The target is the endolytic peptidoglycan transglycosylase RlpA.

Target sequence: MLKLFTAIAAIAVASFNPSASSAGTMLASWYGPDFHGRTTANGETYNMYGLTAAHKTLPFGTKLRVCYKSCVDVRINDRGPFIGARELDLSYGAAQAVGLIDPGVASLSVTYLN

Starting nanobody, numbered sequentially along the chain: QVQLQESGGGLVQAGGSLRVSCAASGRTISKFNTAWFRQAPGKEREFLAAMLFTGKTYYGDSVRGRFTISRDYAKNSVDLQLDGLRPEDTAVYYCAATSRGGYYYLPEEYAYWGQGTQVTVSS

Every structure and binding effect described here is a computational prediction, not a measurement.

In the N33->K/Y103->G variant, the predicted interaction with the target is greatly weakened relative to the starting design. Binder N33, in CDR1, only grazes target W30, while binder Y103, in CDR3, rests against target V105. After the edits the model cannot place the binder with confidence, so there are no new contacts to read. Losing the ring and adding a long, charged lysine are both possible causes. The starting nanobody remains the working design.

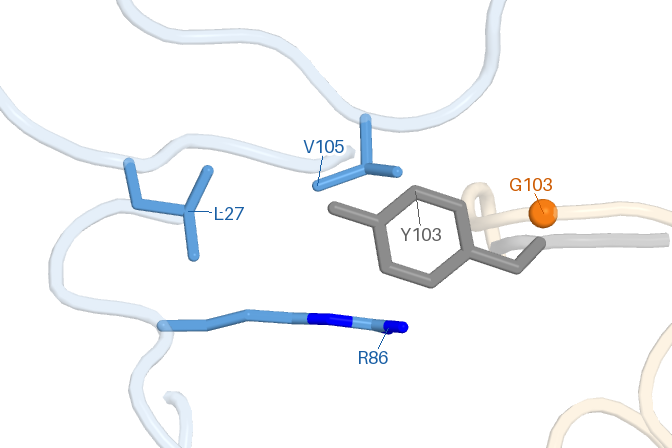
Y103->G near target L27, R86 and V105, with the old side chain in gray, the new one in orange and target residues in blue. These views use one predicted model apiece and draw its polar contacts as dashes; the text goes by what most predictions agree on, which may be fewer bonds.

Put simply, S99->G is predicted to make this binder stick to the target more tightly. The CDR3 serine forms a backbone-to-backbone hydrogen bond with target G32 and presses against target D34 and F35. Glycine keeps the hydrogen bond and gives up the packing. A reasonable inference is that space is tight here, and that the backbone settles more easily without a side chain. G99 enters the working design.

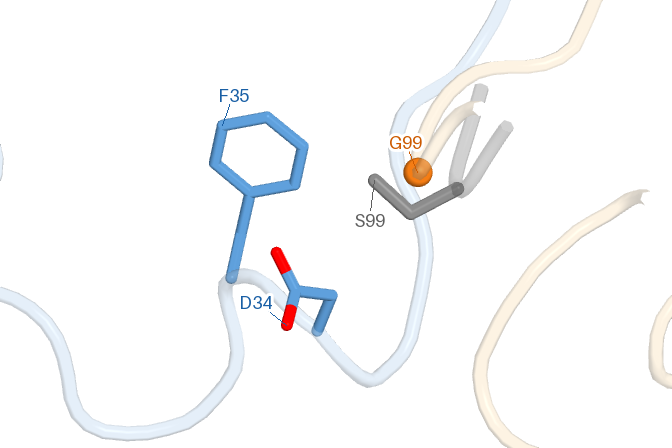
S99->G beside target D34 and F35.

Due to Y58->L/G101->N, the modelled interaction is severely undermined. In CDR2, Y58 hydrogen-bonds to the backbone of target D102, whereas leucine has no hydroxyl and makes no lasting contact. In CDR3, N101 retains the glycine's backbone bond to target W30 and adds packing on that residue, and binder F53 gains contact with target G32. The lost bond or crowding at position 101 may outweigh these additions. Neither edit is kept.

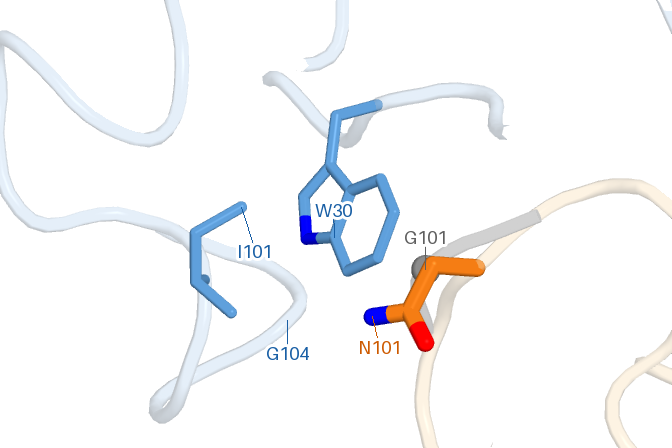
G101->N with target W30, I101 and G104.

The F32->A/G102->H pair sharply compromises predicted affinity for the target. Binder F32, in CDR1, lies against target D34, and binder G102, in CDR3, lightly brushes target R86 and the P103 to V105 loop. The variant removes one ring and introduces another, and no reliable complex emerges. We cannot tell which edit is responsible, and both are dropped.

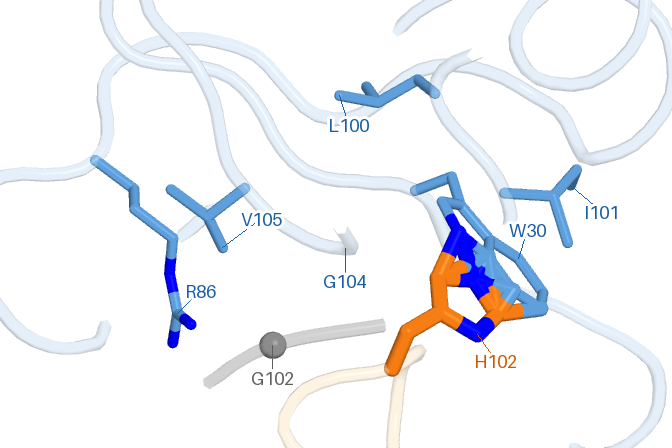
G102->H among target W30, R86, L100, I101, G104 and V105.

The outcome of R100->G/E109->D is a predicted loss of binding to the target. Both positions lie in CDR3. R100 packs against target F35 and forms a salt bridge with target D89, while glycine merely skims target W30, Y31 and G32. The shorter D109 preserves the salt bridge to target R86, and the backbone of binder G101 gains a hydrogen bond to that arginine. Emptying position 100 therefore looks the likelier cause. The working design is unchanged.

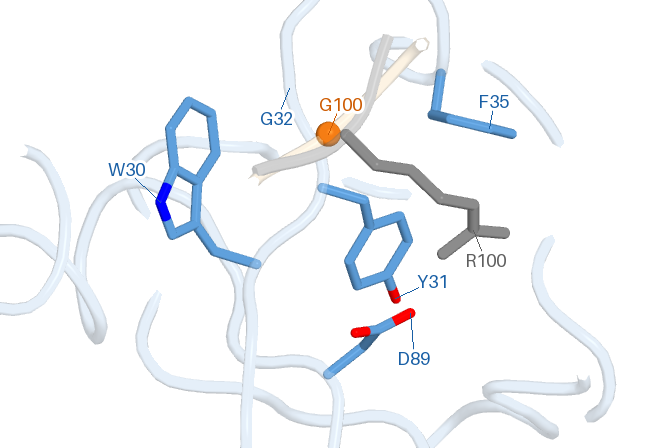
R100->G with target W30, Y31, G32, F35 and D89.

Should the binder carry G102->W/Y103->Q, its affinity for the target is expected to fall. Tryptophan, for all its size, touches target R86 and the P103 to V105 loop as lightly as glycine does, and Q103 still meets target V105. Elsewhere, binder L52, Y58 and R100 even gain contacts with target W30, D102 and I83, respectively. The contacts do not explain the decline, and the pair is set aside.

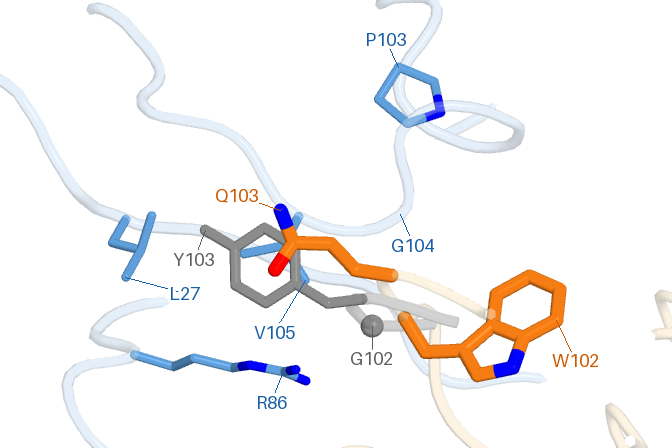
G102->W/Y103->Q near target L27, R86, P103, G104 and V105.

In the N33->T/G99->E variant, the computed interaction is much weakened. Threonine loses the faint contact that binder N33 has with target W30. E99 keeps the backbone bond to target G32 but pushes a carboxylate against target D34, which is also negative. Repulsion and crowding would fit the earlier benefit of glycine here, although the edit at position 33 may contribute. Neither is carried forward.

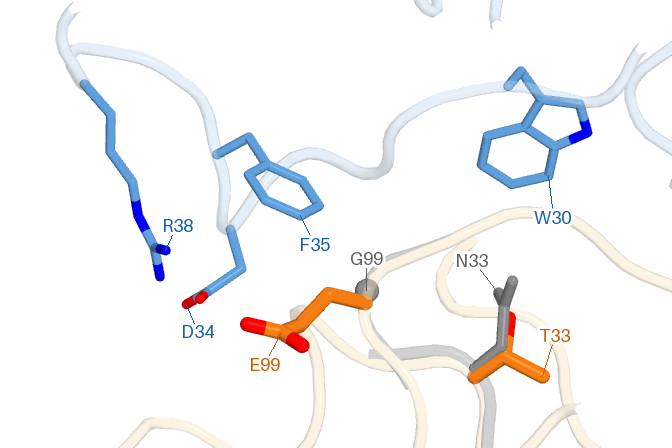
N33->T/G99->E with target W30, D34, F35 and R38.

Put simply, L52->R/R100->Y makes this binder stick more tightly in the prediction. In CDR2, L52 hardly reaches target I101 and D102. The longer arginine lies against target W30 and hydrogen-bonds to the backbone of both I101 and D102, a good use of a side chain rich in donors. Y100 gives up the salt bridge to target D89 but packs against target Y31 as well as F35, suggesting that a ring suits this aromatic patch. Binder Y58 also gains a hydrogen bond to target D102. The credit cannot be divided, and both edits join the working design.

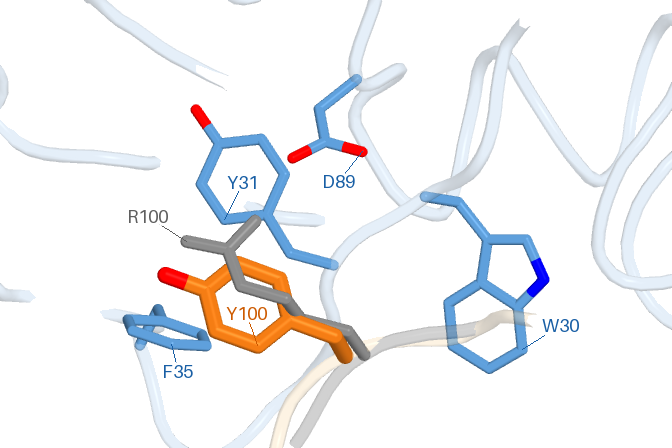
R100->Y with target W30, Y31, F35 and D89.

Due to Y103->R/E109->R, the predicted interaction is badly undermined. The edits remove the ring that rests on target V105 and reverse the charge of the residue paired with target R86. No trustworthy binding arrangement is found. Repulsion between the new arginines and target R86 is plausible, but is inferred from the old contacts alone. The working design stands.

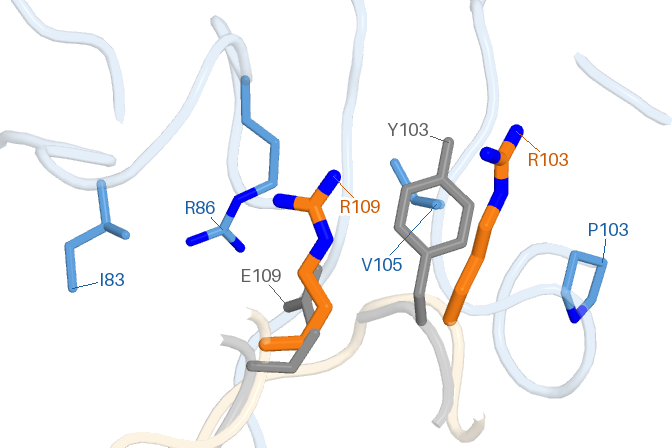
Y103->R/E109->R near target I83, R86, P103 and V105.

The K31->G/Y58->I pair heavily compromises computed affinity. Binder K31, in CDR1, is in light contact with target P33 and D34, and glycine retains only the touch on P33. Isoleucine cannot replace the hydrogen bond from Y58 to target D102. The effects spread through CDR2: R52 loses its packing on target W30 and its bond to the backbone of target I101, and F53 leaves target M48. Both variants that replace Y58 fare poorly, though each carries another edit. This pair is discarded.

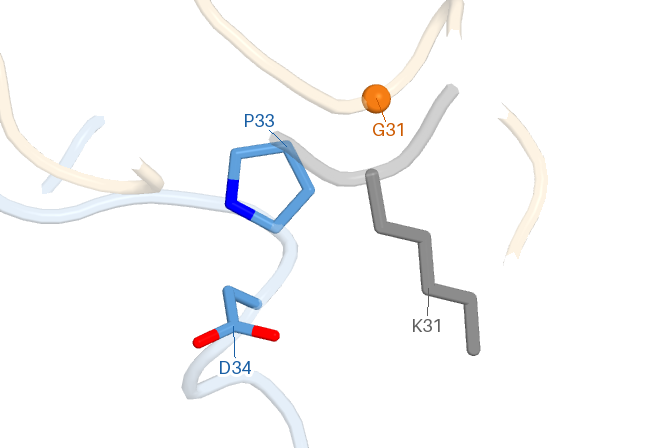
K31->G beside target P33 and D34.

The outcome of G102->Q is no real change in predicted binding. Like glycine, glutamine only skims the target's P103 to V105 loop, and it loses the faint contacts with target S29 and R86. Binder K31, R52 and Y100 gain packing on target D34, I101 and D89, respectively, while R52 slips off target W30. Position 102 evidently has room for a flexible side chain but gains nothing from this one. Glycine stays.

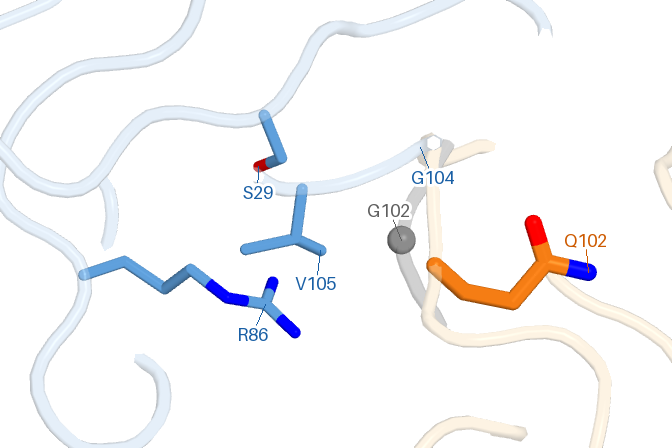
G102->Q with target S29, R86, G104 and V105.

Should the binder carry Y103->A, its modelled affinity will fall. Tyrosine packs against target V105, whereas alanine's methyl group barely reaches that loop. Binder G102 gains backbone hydrogen bonds to target S29 and G104, apparently without making up the difference. This single edit isolates the value of the tyrosine, probably as a broad cover for the hydrophobic valine, and agrees with the poorer results of all the earlier variants that replace it. Y103 is retained.

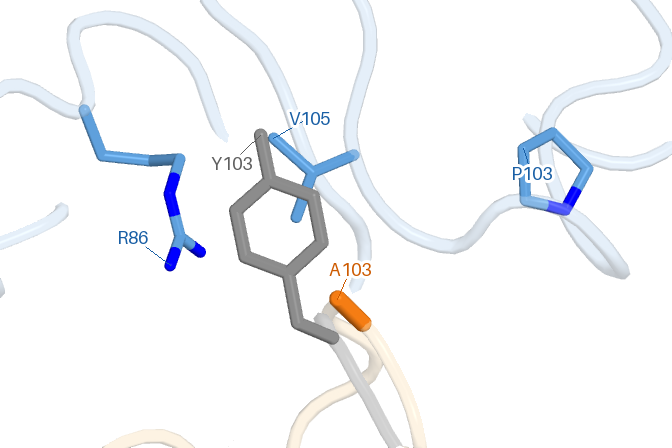
Y103->A near target R86, P103 and V105.

In the G99->V/Y104->R variant, the predicted interaction is greatly weakened. Valine keeps the backbone bond to target G32 and packs against target D34 and F35, as the original serine does. In CDR3, R104 turns a marginal contact with target D102 into a hydrogen bond to its backbone. Binder K31 gains packing on target D34, but R52 loses its packing on target W30 and its bond to target I101. Bulk at position 99 may shift the binder, or the new arginine may disturb R52. Neither edit is adopted.

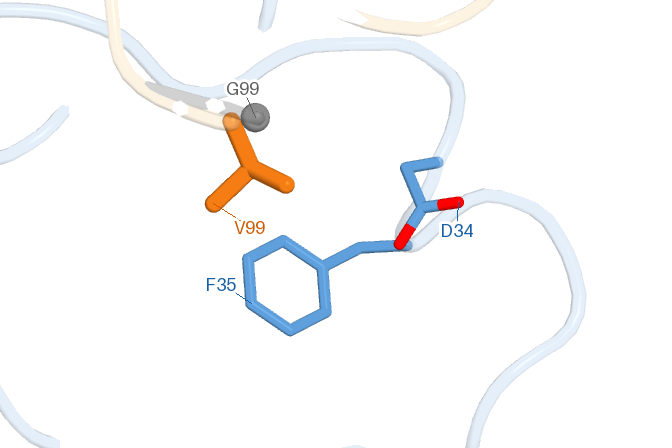
G99->V beside target D34 and F35.

Put simply, R27->N/G101->R is predicted to make this binder stick far less tightly. R27, in CDR1, forms a salt bridge and a hydrogen bond with target D34, although it also lies near the positive target R38. Binder G101 bonds backbone to backbone with target W30. The edited binder has no dependable placement. Asparagine cannot form the salt bridge, and arginine may not fit where the backbones meet, so either edit could be the cause. Both are left behind.

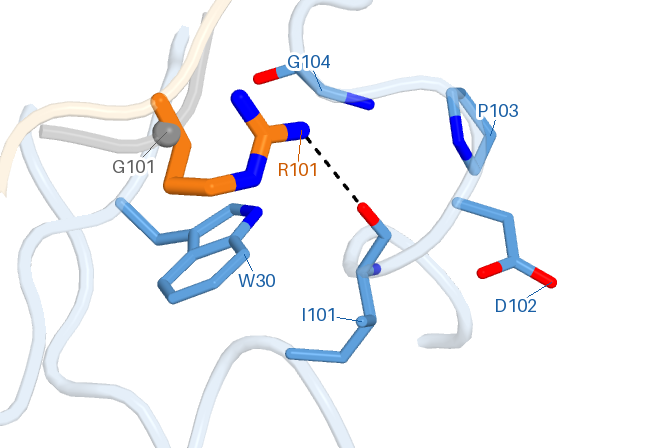
G101->R among target W30, I101, D102, P103 and G104.

Due to T54->G, the computed interaction is undermined. This CDR2 threonine only brushes target Y92, and glycine makes no stable contact at all. The neighbouring binder F53 also loses its packing on target W30. A side chain at position 54 may thus matter indirectly, by limiting the loop's flexibility and keeping F53 in place. The edit is not kept.

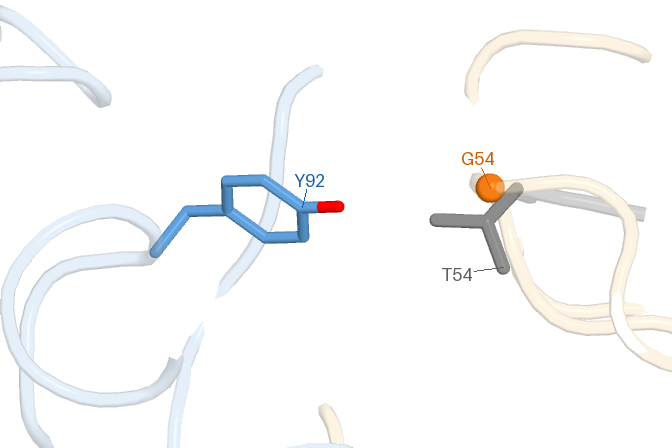
T54->G near target Y92.

The T54->D/A111->D pair boosts predicted affinity for the target. D54 touches target Y92 as lightly as threonine does, and position 111, in CDR3, has no persistent target contact before or after. The differences appear elsewhere. Binder R52 gains a salt bridge with target D102 and trades its backbone bond to target I101 for packing, and binder K31 settles against target D34. Binder Y58 loses its hydrogen bond to target D102, so that bond seems dispensable. The aspartates may adjust the binder's loops, but their own contacts do not explain the gain or show which matters. Both enter the working design.

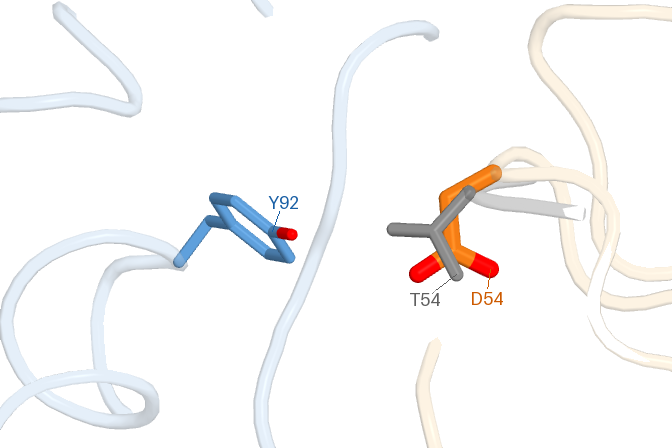
T54->D near target Y92.

The outcome of F32->Y is essentially unchanged binding in the model. The ring still rests on target D34, and the added hydroxyl allows a hydrogen bond to it. Such a bond may only replace one that the groups would otherwise make with water, which would explain the lack of benefit. The working design keeps F32.

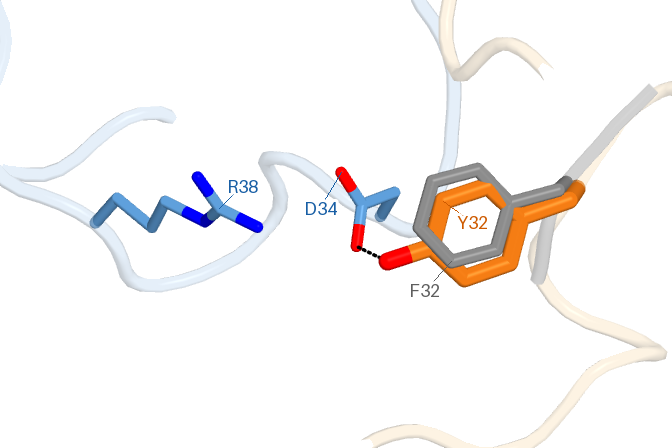
F32->Y with target D34 and R38.

Should the binder carry K31->F, its affinity is expected to hold steady. Lysine and phenylalanine both pack against target P33 and D34. This suggests that the position mainly supplies surface for contact, and that its positive charge is not required even beside an aspartate. K31 stays.

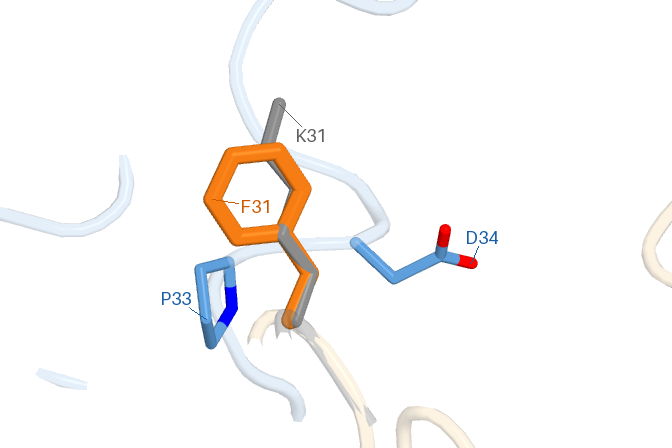
K31->F beside target P33 and D34.

In the Y100->F variant, the predicted interaction is preserved. Both rings pack against target Y31, F35 and D89. Because only the hydroxyl is removed, we can infer that the ring provides what this position contributes. Y100 remains in the working design.

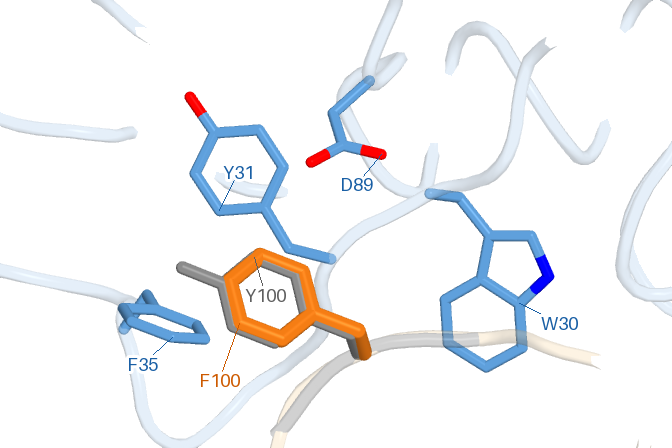
Y100->F with target W30, Y31, F35 and D89.

The best design overall carries L52->R/T54->D/S99->G/R100->Y/A111->D. Its interface is modelled with confidence, and it is predicted to bind far better than the starting nanobody.

Final sequence: QVQLQESGGGLVQAGGSLRVSCAASGRTISKFNTAWFRQAPGKEREFLAAMRFDGKTYYGDSVRGRFTISRDYAKNSVDLQLDGLRPEDTAVYYCAATGYGGYYYLPEEYDYWGQGTQVTVSS

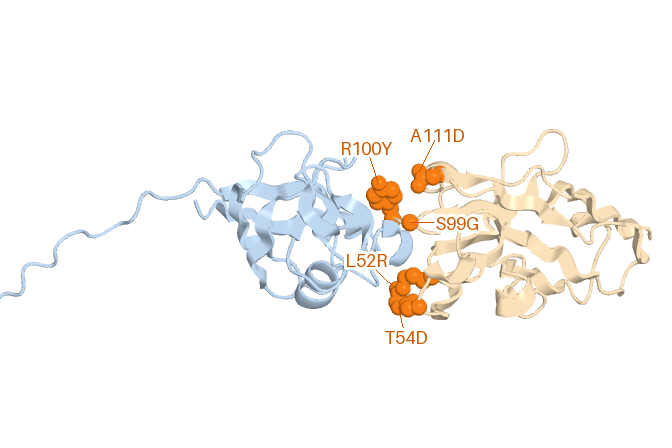
The whole final complex, with the target in pale blue, the binder in pale orange and the side chains that differ from the start as orange spheres.

For this target, the predictions favor a CDR3 whose backbone lies close along target S29 to G32. Binder G99 and G101 make the backbone-to-backbone bonds, and G101 and G102 also bond to target S29. Glycine is preferred at 99 and is the cautious choice at 101, where larger residues appear only in unfavorable pairs. Position 102 tolerates glutamine. Beside these glycines the predictions favor rings: tyrosine or phenylalanine at 100 against target Y31 and F35, and tyrosine at 103 over target V105.

In CDR2, the favored arrangement has R52 lying on target W30 and I101, R52 and K56 pairing with target D102, and F53 covering target W30, P33, M48 and Y92. Position 54 does better with a side chain, and aspartate there is favored together with D111. In CDR1, lysine or phenylalanine serves at 31 and either tested ring at 32, around target P33 and D34. The best design also retains salt bridges from binder R27 to target D34 and from binder E109 to target R86, though neither is tested alone.

The predictions argue against stripping the side chains from binder positions 54 and 103. With less certainty, since the edits come in pairs, they also argue against bulk or negative charge at 99, glycine at 100, positive charge facing target R86, and replacing N33 or Y58. Above all, they favor fit over added contacts: an extra hydrogen bond can bring nothing, while removing a side chain from a tight spot can improve predicted binding.